# Reshaping an antibody against a dihydroorotate dehydrogenase subunit

The surface this antibody Fv covers is a patch of strands and loops, where acidic and basic side chains lie beside an aromatic pair. It belongs to the FAD-binding domain of the probable dihydroorotate dehydrogenase B electron transfer subunit from Methanothermobacter thermautotrophicus.

Target: NVPEVLEIKRIVEESESVKTFIFSWDFRREVRPGQFVMVWDFRDEKPMSVSLIDPVRSEIGISIRRVGEFTDRVHGLSEGDLLGIRGPYGRGFEL

Starting design: VH: QVQLVQSGAEVKKPGASVKVSCKAFGYTFTDSLIHWVRQAPGQGLEWVGWIRPETGKTNYAQKFQGRVTMTRDTSISTAYMELSRLRSDDTAVYYCARLSTDEFGYAIWGQGTMVTVSS VL: DIQMTQSPSSVSASVGDRVTIACRASESVGMGLNWYQQRPGKAPQLLIYAAKYLQSGVPSRFSGSGSGTDFTLTINSLQPEDFATYYCQQPYIKRLTFGGGTKLEIK

Co-folded model of the target and the binder:
């Protein structure tokens, strides 16, 4: 259960308080809507919902609202910076 | 086989430019950053910058701003680093590297390209 | 930029010895620290990522520990192939920085 260290591919500013962080993802490892990942900034680790699943571009997105110290630090990151990711976890939505 | 294969050694005079290539094999070139790192003889590793092959976006170390240009040609899965106005202290081995450590990738370094700057 | 300071700059040791190499960051990087091995004439190779996780194929005699600003690479029971230069690297902040290296030489 070792975290993967992924490069931030791009960041979409959804609002003043919400950003979506996009990562490359190999969809041989399945991801479903409603699942979450543990996001690790190498200090703290928090659960975050997977908000974008794009198998065509081989991308996932994780939307993070700025609500505290951890999310403030993550919001300060840029393209090319790293985050640890574990998961996905949870049942997800069955479609 | 995932690998990065670099162009051959170069000898240049001060004031010239050099362009090093880095061809990727065995993975989707546009999925990961390509970093450039150099190592002067007998010294440690120094980061030069990165390029995102999908978009061509770059991020250069401050020391190299204005002298380095990183480009790529996605049709041949090749990244390039050009360093201009060379001086003797630019003599180094220049490496390209893919540094992600995800489940399906490895940290992979090219074999290095020796650039010698001498008058 | 985050400065990475390695110590010692070189160490002499014998096959079978236990060696510890230290790395200090000028600011906290949490567990965002990697260790590389470089044999003479070769490109660096990743040993340990995120302070303590061994890269695939790395022997278990290598271990990493630490968090924040102070980190350690330990090699238990040195083998002939371990005589190389070792670098720490912080990849957490967009400007990658490397330590100055620790050369491990045969006594």
């Amino acid at each position: 259960n070792v975290p993967e260290v992924l490069e931030i591919k791009r960041i979409v500013e959804e609002s003043e308080s919400v950003k979506t962080f996009i990562f490359s993802w190999d969809f041989r490892r399945e991801v479903r809507p409603g699942q979450f990942v543990m996001v690790w900034d190498f200090r703290d680790e928090k659960p975050m919902s997977v908000s974008l699943i794009d198998p065509v571009r081989s991308e996932i997105g994780i939307s993070i609202r700025r609500v505290g110290e951890f999310t403030d630090r993550v919001h300060g990151l840029s393209e090319g910076d790293l985050l640890g990711i574990r998961g996905p976890y949870g049942r997800g939505f069955e479609l | 086989q995932v690998q990065l294969v670099q162009s051959g050694a170069e000898v240049k005079k001060p004031g010239a430019s050099v362009k090093v290539s880095c061809k990727a094999f065995g993975y989707t070139f546009t999925d990961s950053l390509i970093h450039w790192v150099r190592q002067a003889p007998g010294q440690g590793l120094e980061w030069v910058g990165w390029i995102r092959p999908e978009t061509g976006k770059t991020n250069y170390a401050q020391k190299f701003q204005g002298r380095v240009t990183m480009t790529r040609d996605t049709s041949i899965s090749t990244a390039y680093m050009e360093l201009s106005r060379l001086r003797s202290d630019d003599t180094a081995v220049y490496y390209c590297a893919r540094l992600s450590t995800d489940e399906f990738g490895y940290a992979i370094w090219g074999q290095g390209t020796m650039v010698t700057v001498s008058s | 930029d985050i400065q990475m300071t390695q110590s010692p700059s070189s160490v002499s040791a014998s096959v079978g010895d236990r060696v510890t190499i230290a790395c200090r960051a000028s600011e906290s990087v949490g567990m965002g620290l990697n260790w590389y091995q470089q044999r003479p004439g070769k490109a660096p190779q990743l040993l340990i990522y995120a302070a303590k996780y061994l890269q695939s194929g790395v022997p278990s005699r290598f271990s990493g520990s630490g968090s924040g600003t102070d980190f350690t690479l330990t090699i238990n029971s040195l083998q002939p192939e371990d005589f190389a230069t070792y670098y720490c690297q912080q990849p957490y902040i967009k400007r990658l920085t490397f330590g100055g290296g620790t050369k491990l030489e045969i006594k």

All structures and binding outcomes here are computed predictions, not experimental results. Binder residues carry H: or L: for the heavy or light chain, target residues have no prefix, and numbering runs sequentially along each chain. Each variant is compared with the current lead, initially the starting design.

## H:D31L + H:S32Y

Problem: What do larger, greasier side chains do in CDR-H1?

Solution: The variant ranks lower. H:Leu31 keeps the backbone hydrogen bond to Ser24 and adds packing there, while H:Tyr32, like the serine, only grazes Glu7. Packing lost elsewhere, on Glu79 and Val5, may outweigh the gains.

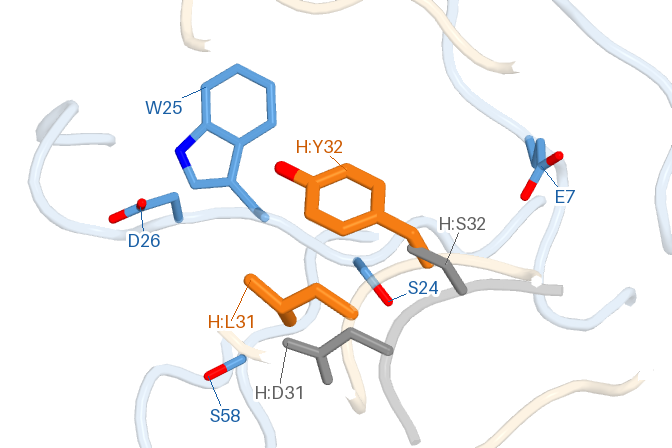
H:D31L + H:S32Y near Glu7 and Ser24, with old side chains gray, new ones orange and target residues blue. Throughout, dashed lines are the polar contacts of just the one model drawn; the discussion ignores those that don't recur across predictions.

## L:G30Y + L:Y49H

Problem: What if CDR-L1 gains a tyrosine and the framework loses one?

Solution: This pair ranks lower. L:Tyr30 rests against Phe42 and Arg43, which glycine hardly reaches, but the smaller, more polar L:His49 loosens the packing on Val2 and Val5. Uncovering those valines may be the cost.

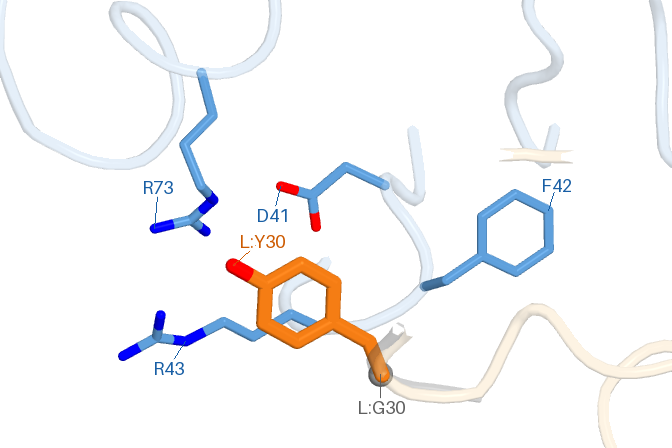
L:G30Y beside Phe42 and Arg43.

## H:W50V + H:R52E

Problem: How does CDR-H2 respond to a smaller side chain and a charge reversal?

Solution: It ranks far lower, with no reliable binding pose. In the current lead, H:Trp50 lies against Glu79, while H:Arg52 forms a salt bridge with it and hydrogen bonds to the backbone of Ile8 and Lys9. Glutamate probably repels Glu79, and valine offers much less surface.

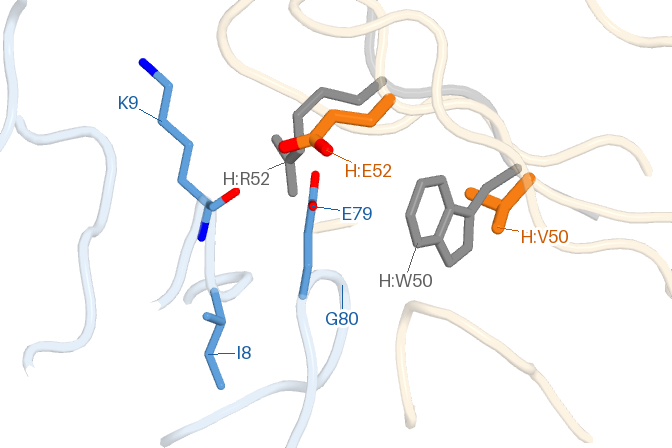
H:W50V + H:R52E overlaid on the earlier pose, near Ile8, Lys9 and Glu79.

## H:F104N + L:M31D

Problem: What happens when two hydrophobic contacts turn polar?

Solution: The ranking falls sharply, and the complex cannot be placed with confidence. H:Phe104 ordinarily leans on Asp26 and Arg28, and L:Met31 on Trp40. Burying aspartate against tryptophan would likely strip its water with little compensation.

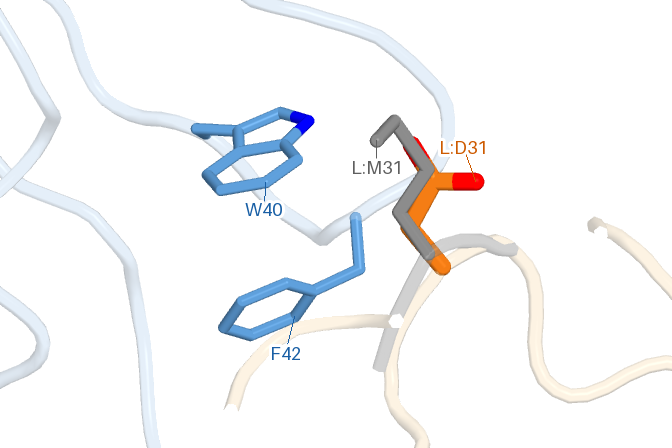
L:M31D beside Trp40 and Phe42.

## H:K57N + L:G32A

Problem: What comes of removing a charge and adding a methyl group?

Solution: The variant ranks higher and becomes the current lead. H:Asn57 replaces the salt bridge to Glu79 with a hydrogen bond. L:Ala32 settles against Phe42, which L:Ala50 releases, and L:Tyr92 gains a hydrogen bond to Arg43. The methyl plausibly fills a small gap, though either substitution could be responsible.

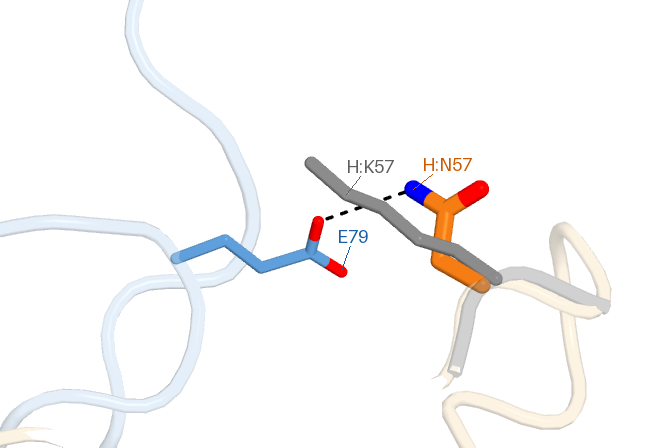
H:K57N beside Glu79.

## H:N57Y + H:F104I

Problem: What if CDR-H2 gains a ring while CDR-H3 loses one?

Solution: The result ranks far lower, and its pose is uncertain. In the current lead, H:Asn57 hydrogen bonds to Glu79 and H:Phe104 only brushes Arg28. Tyrosine may crowd Glu79, or branched isoleucine may reshape CDR-H3.

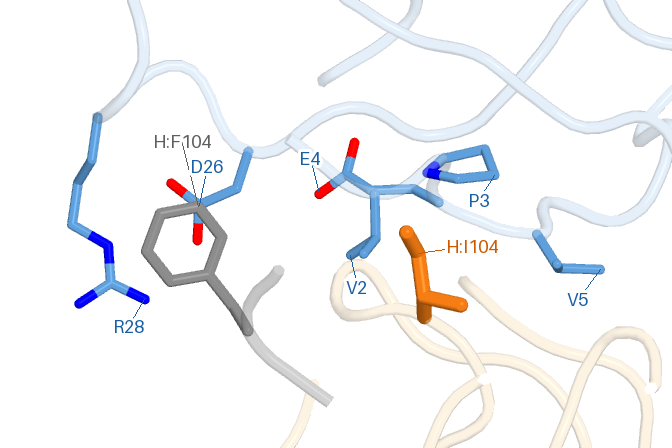
H:F104I overlaid on the earlier pose, near Val5, Asp26 and Arg28.

## L:Y92R + L:K94Y

Problem: How does CDR-L3 fare when aromatic and basic side chains trade places?

Solution: It ranks far lower and yields no dependable pose. L:Tyr92 normally contacts Phe42 and hydrogen bonds to Arg43, while L:Lys94 bonds to Asp81 through its backbone. Arginine removes the ring and may bring positive charge too near Arg43.

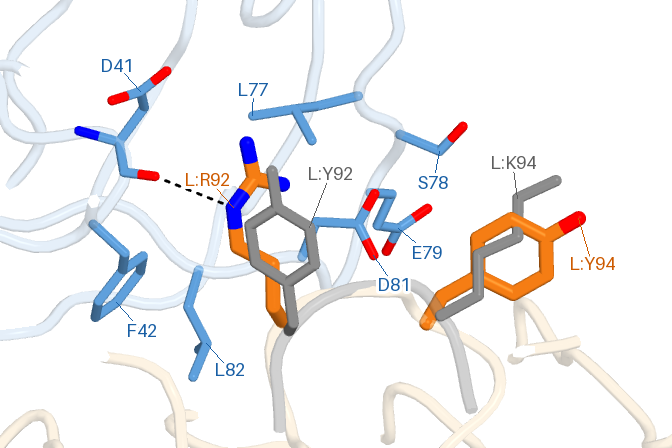
L:Y92R + L:K94Y near Phe42, Asp81 and Leu82.

## H:E103Y + L:L96W

Problem: What does a new aromatic residue in each CDR3 do?

Solution: This variant ranks higher, and both substitutions carry forward. H:Tyr103 keeps the backbone hydrogen bond to Glu4, removes a negative charge beside it, and packs against Glu4 and Arg29. H:Thr101 also gains a hydrogen bond to the Val5 backbone. Relief of repulsion is a likely contributor. Neither residue at L:96 steadily touches the target, but an indirect effect is possible.

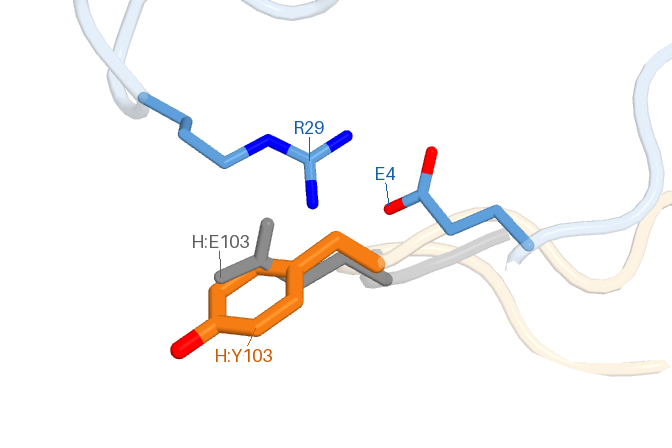
H:E103Y beside Glu4 and Arg29.

## H:L33N + L:Y53L

Problem: What follows when one leucine turns polar and another replaces a tyrosine?

Solution: The design ranks far lower. H:Asn33 retains the backbone bond to Glu7 but loses leucine's packing on Glu7 and Gly80. L:Leu53 still reaches Val2, but no longer Pro3 or Trp40, and H:Trp50 loses its packing too. New polar contacts to Lys9 and Glu7 apparently cannot replace that buried surface.

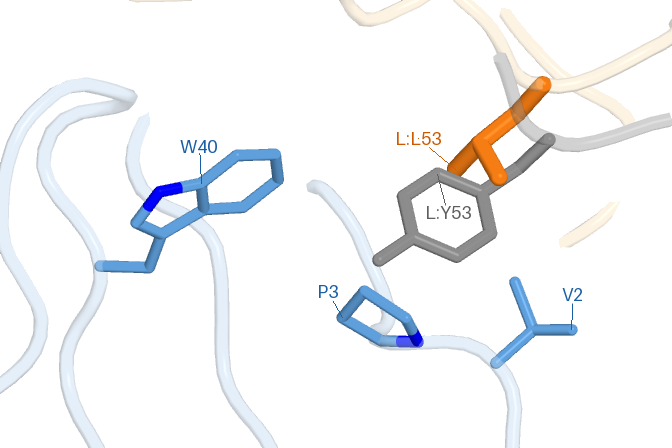
L:Y53L beside Val2, Pro3 and Trp40.

## H:L33K + L:G30V

Problem: How do lysine in CDR-H1 and valine in CDR-L1 fare?

Solution: They rank far lower, without a trustworthy pose. Lysine might seem to suit Glu7, but probably cannot reproduce the compact fit of H:Leu33 against Glu7 and Gly80. L:Gly30 only skims Phe42 and Arg43, although replacing it could strain the loop.

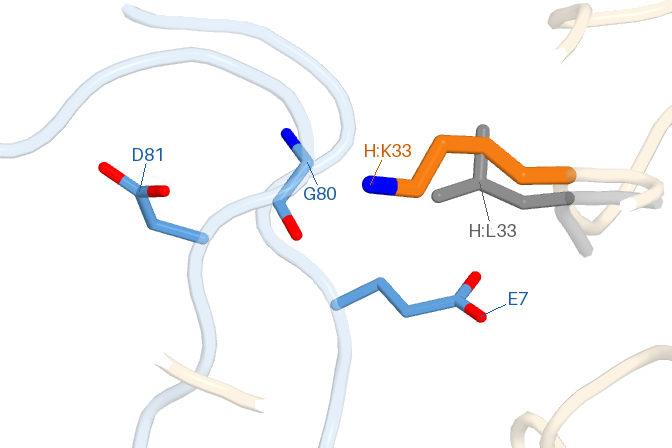
H:L33K overlaid on the earlier pose, near Glu7, Gly80 and Asp81.

## L:A32I + L:I93K

Problem: What do extra bulk and positive charge do on the light chain?

Solution: The variant ranks lower. L:Ile32 contacts Phe42 as alanine does, and L:Lys93 gains packing on Leu77 and Asp81. However, H:Asn57 and H:Thr101 lose their hydrogen bonds, and H:Trp50 leaves Gly80, suggesting that the added bulk shifts the heavy chain's seating.

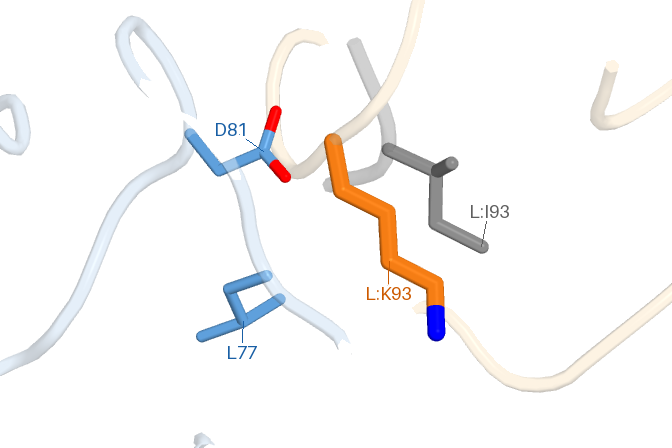
L:I93K beside Leu77 and Asp81.

## H:S100T + L:Y92G

Problem: What if CDR-H3 gains a methyl and CDR-L3 sheds a side chain?

Solution: The ranking drops. L:Gly92 gives up tyrosine's packing on Phe42, while H:Thr100, like serine, makes only glancing contact. The missing ring is the likelier cause, even though L:Met31 picks up packing on Phe42.

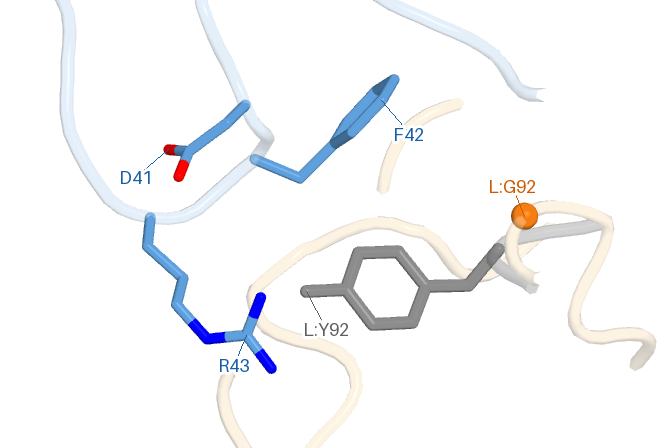
L:Y92G near Asp41, Phe42 and Arg43.

## H:S100D + L:A50V

Problem: What do an acid in CDR-H3 and a branched residue in CDR-L2 bring?

Solution: Together they rank lower. L:Val50 meets Trp40 just as alanine does, while H:Asp100 loses serine's faint contact with Val5 and Glu7. Nearby, H:Thr101 releases Val5 and H:Phe104 releases Asp26 and Arg28, so the new charge may displace CDR-H3.

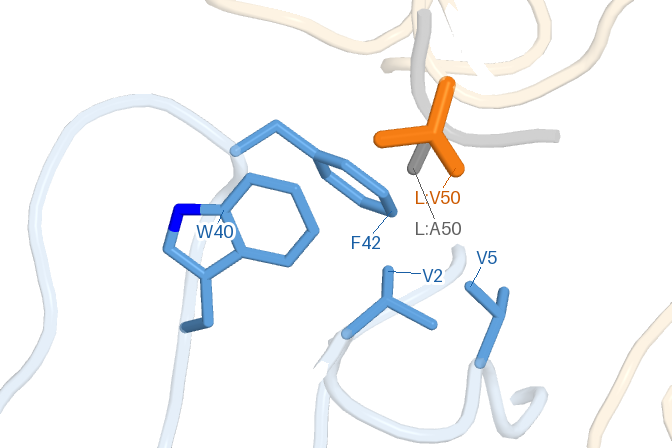
L:A50V near Val2, Val5, Trp40 and Phe42.

## L:V29I + L:K94S

Problem: What happens when one light-chain side chain grows and another shrinks?

Solution: The variant ranks higher and takes over as the current lead. L:Ser94 preserves the backbone bond to Asp81 and adds packing on Gly80, while L:Ile29, like valine, scarcely reaches Phe42. Serine may allow a closer approach, but heavy-chain contacts with Gly80, Val5 and Glu4 are lost, so the explanation is incomplete.

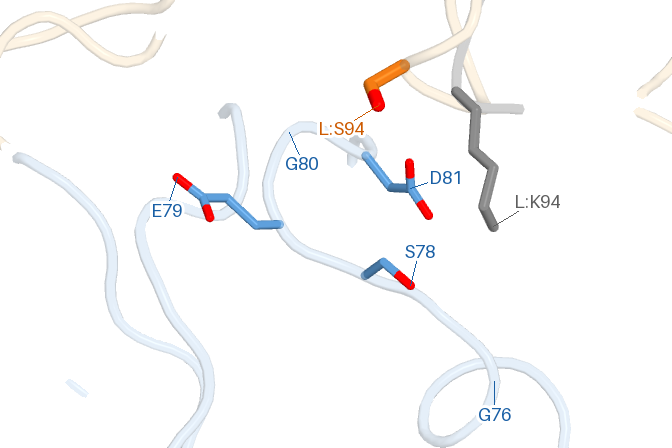
L:K94S near Glu79, Gly80 and Asp81.

## L:M31L + L:I93R

Problem: What comes of a conservative swap plus a new arginine?

Solution: The ranking is about the same, and the current lead stays. L:Leu31 reproduces methionine's contacts with Trp40 and Phe42. L:Arg93 adds a salt bridge to Asp81, a hydrogen bond to the Gly76 backbone and packing on Leu77. These gains may be offset as H:Asp31 leaves Ser24 and H:Arg52 loses a salt bridge to Glu7.

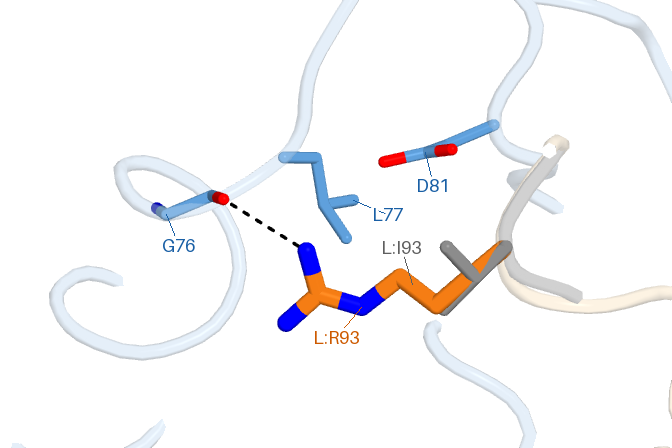
L:I93R beside Gly76, Leu77 and Asp81.

## What this target wants

The best design carries H:K57N + H:E103Y + L:V29I + L:G32A + L:K94S + L:L96W. It ranks far higher than the start, with a confidently predicted interface.

Final design: VH: QVQLVQSGAEVKKPGASVKVSCKAFGYTFTDSLIHWVRQAPGQGLEWVGWIRPETGNTNYAQKFQGRVTMTRDTSISTAYMELSRLRSDDTAVYYCARLSTDYFGYAIWGQGTMVTVSS VL: DIQMTQSPSSVSASVGDRVTIACRASESIGMALNWYQQRPGKAPQLLIYAAKYLQSGVPSRFSGSGSGTDFTLTINSLQPEDFATYYCQQPYISRWTFGGGTKLEIK

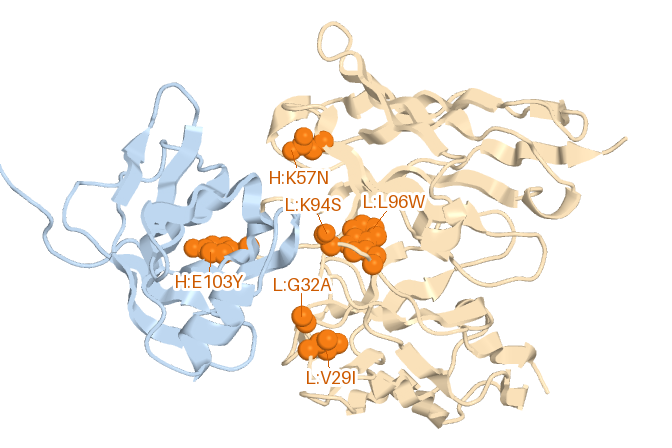
The final complex, with the target pale blue, the binder pale orange and changed side chains as orange spheres.

Because substitutions come in pairs, individual preferences remain inferences. On the heavy chain, the predictions favor hydrophobic H:Leu33 against Glu7 and Gly80, with aromatic H:Trp50, basic H:Arg52 and neutral, polar H:Asn57 around Glu79. Acidic H:Glu54, never varied, pairs with Lys9 and Arg57. Near Glu4, they favor uncharged H:Tyr103 over glutamate.

On the light chain, they favor nonpolar cover for Trp40 and Phe42: methionine or leucine at L:31, small L:Ala32 and aromatic L:Tyr92. They also favor keeping L:Tyr49 and L:Tyr53 near Val2, and placing compact L:Ser94 against Gly80 and Asp81.

The predictions disfavor turning packing residues polar, placing acids beside the target's glutamates, and adding bulk that gains local contacts at the expense of the other chain.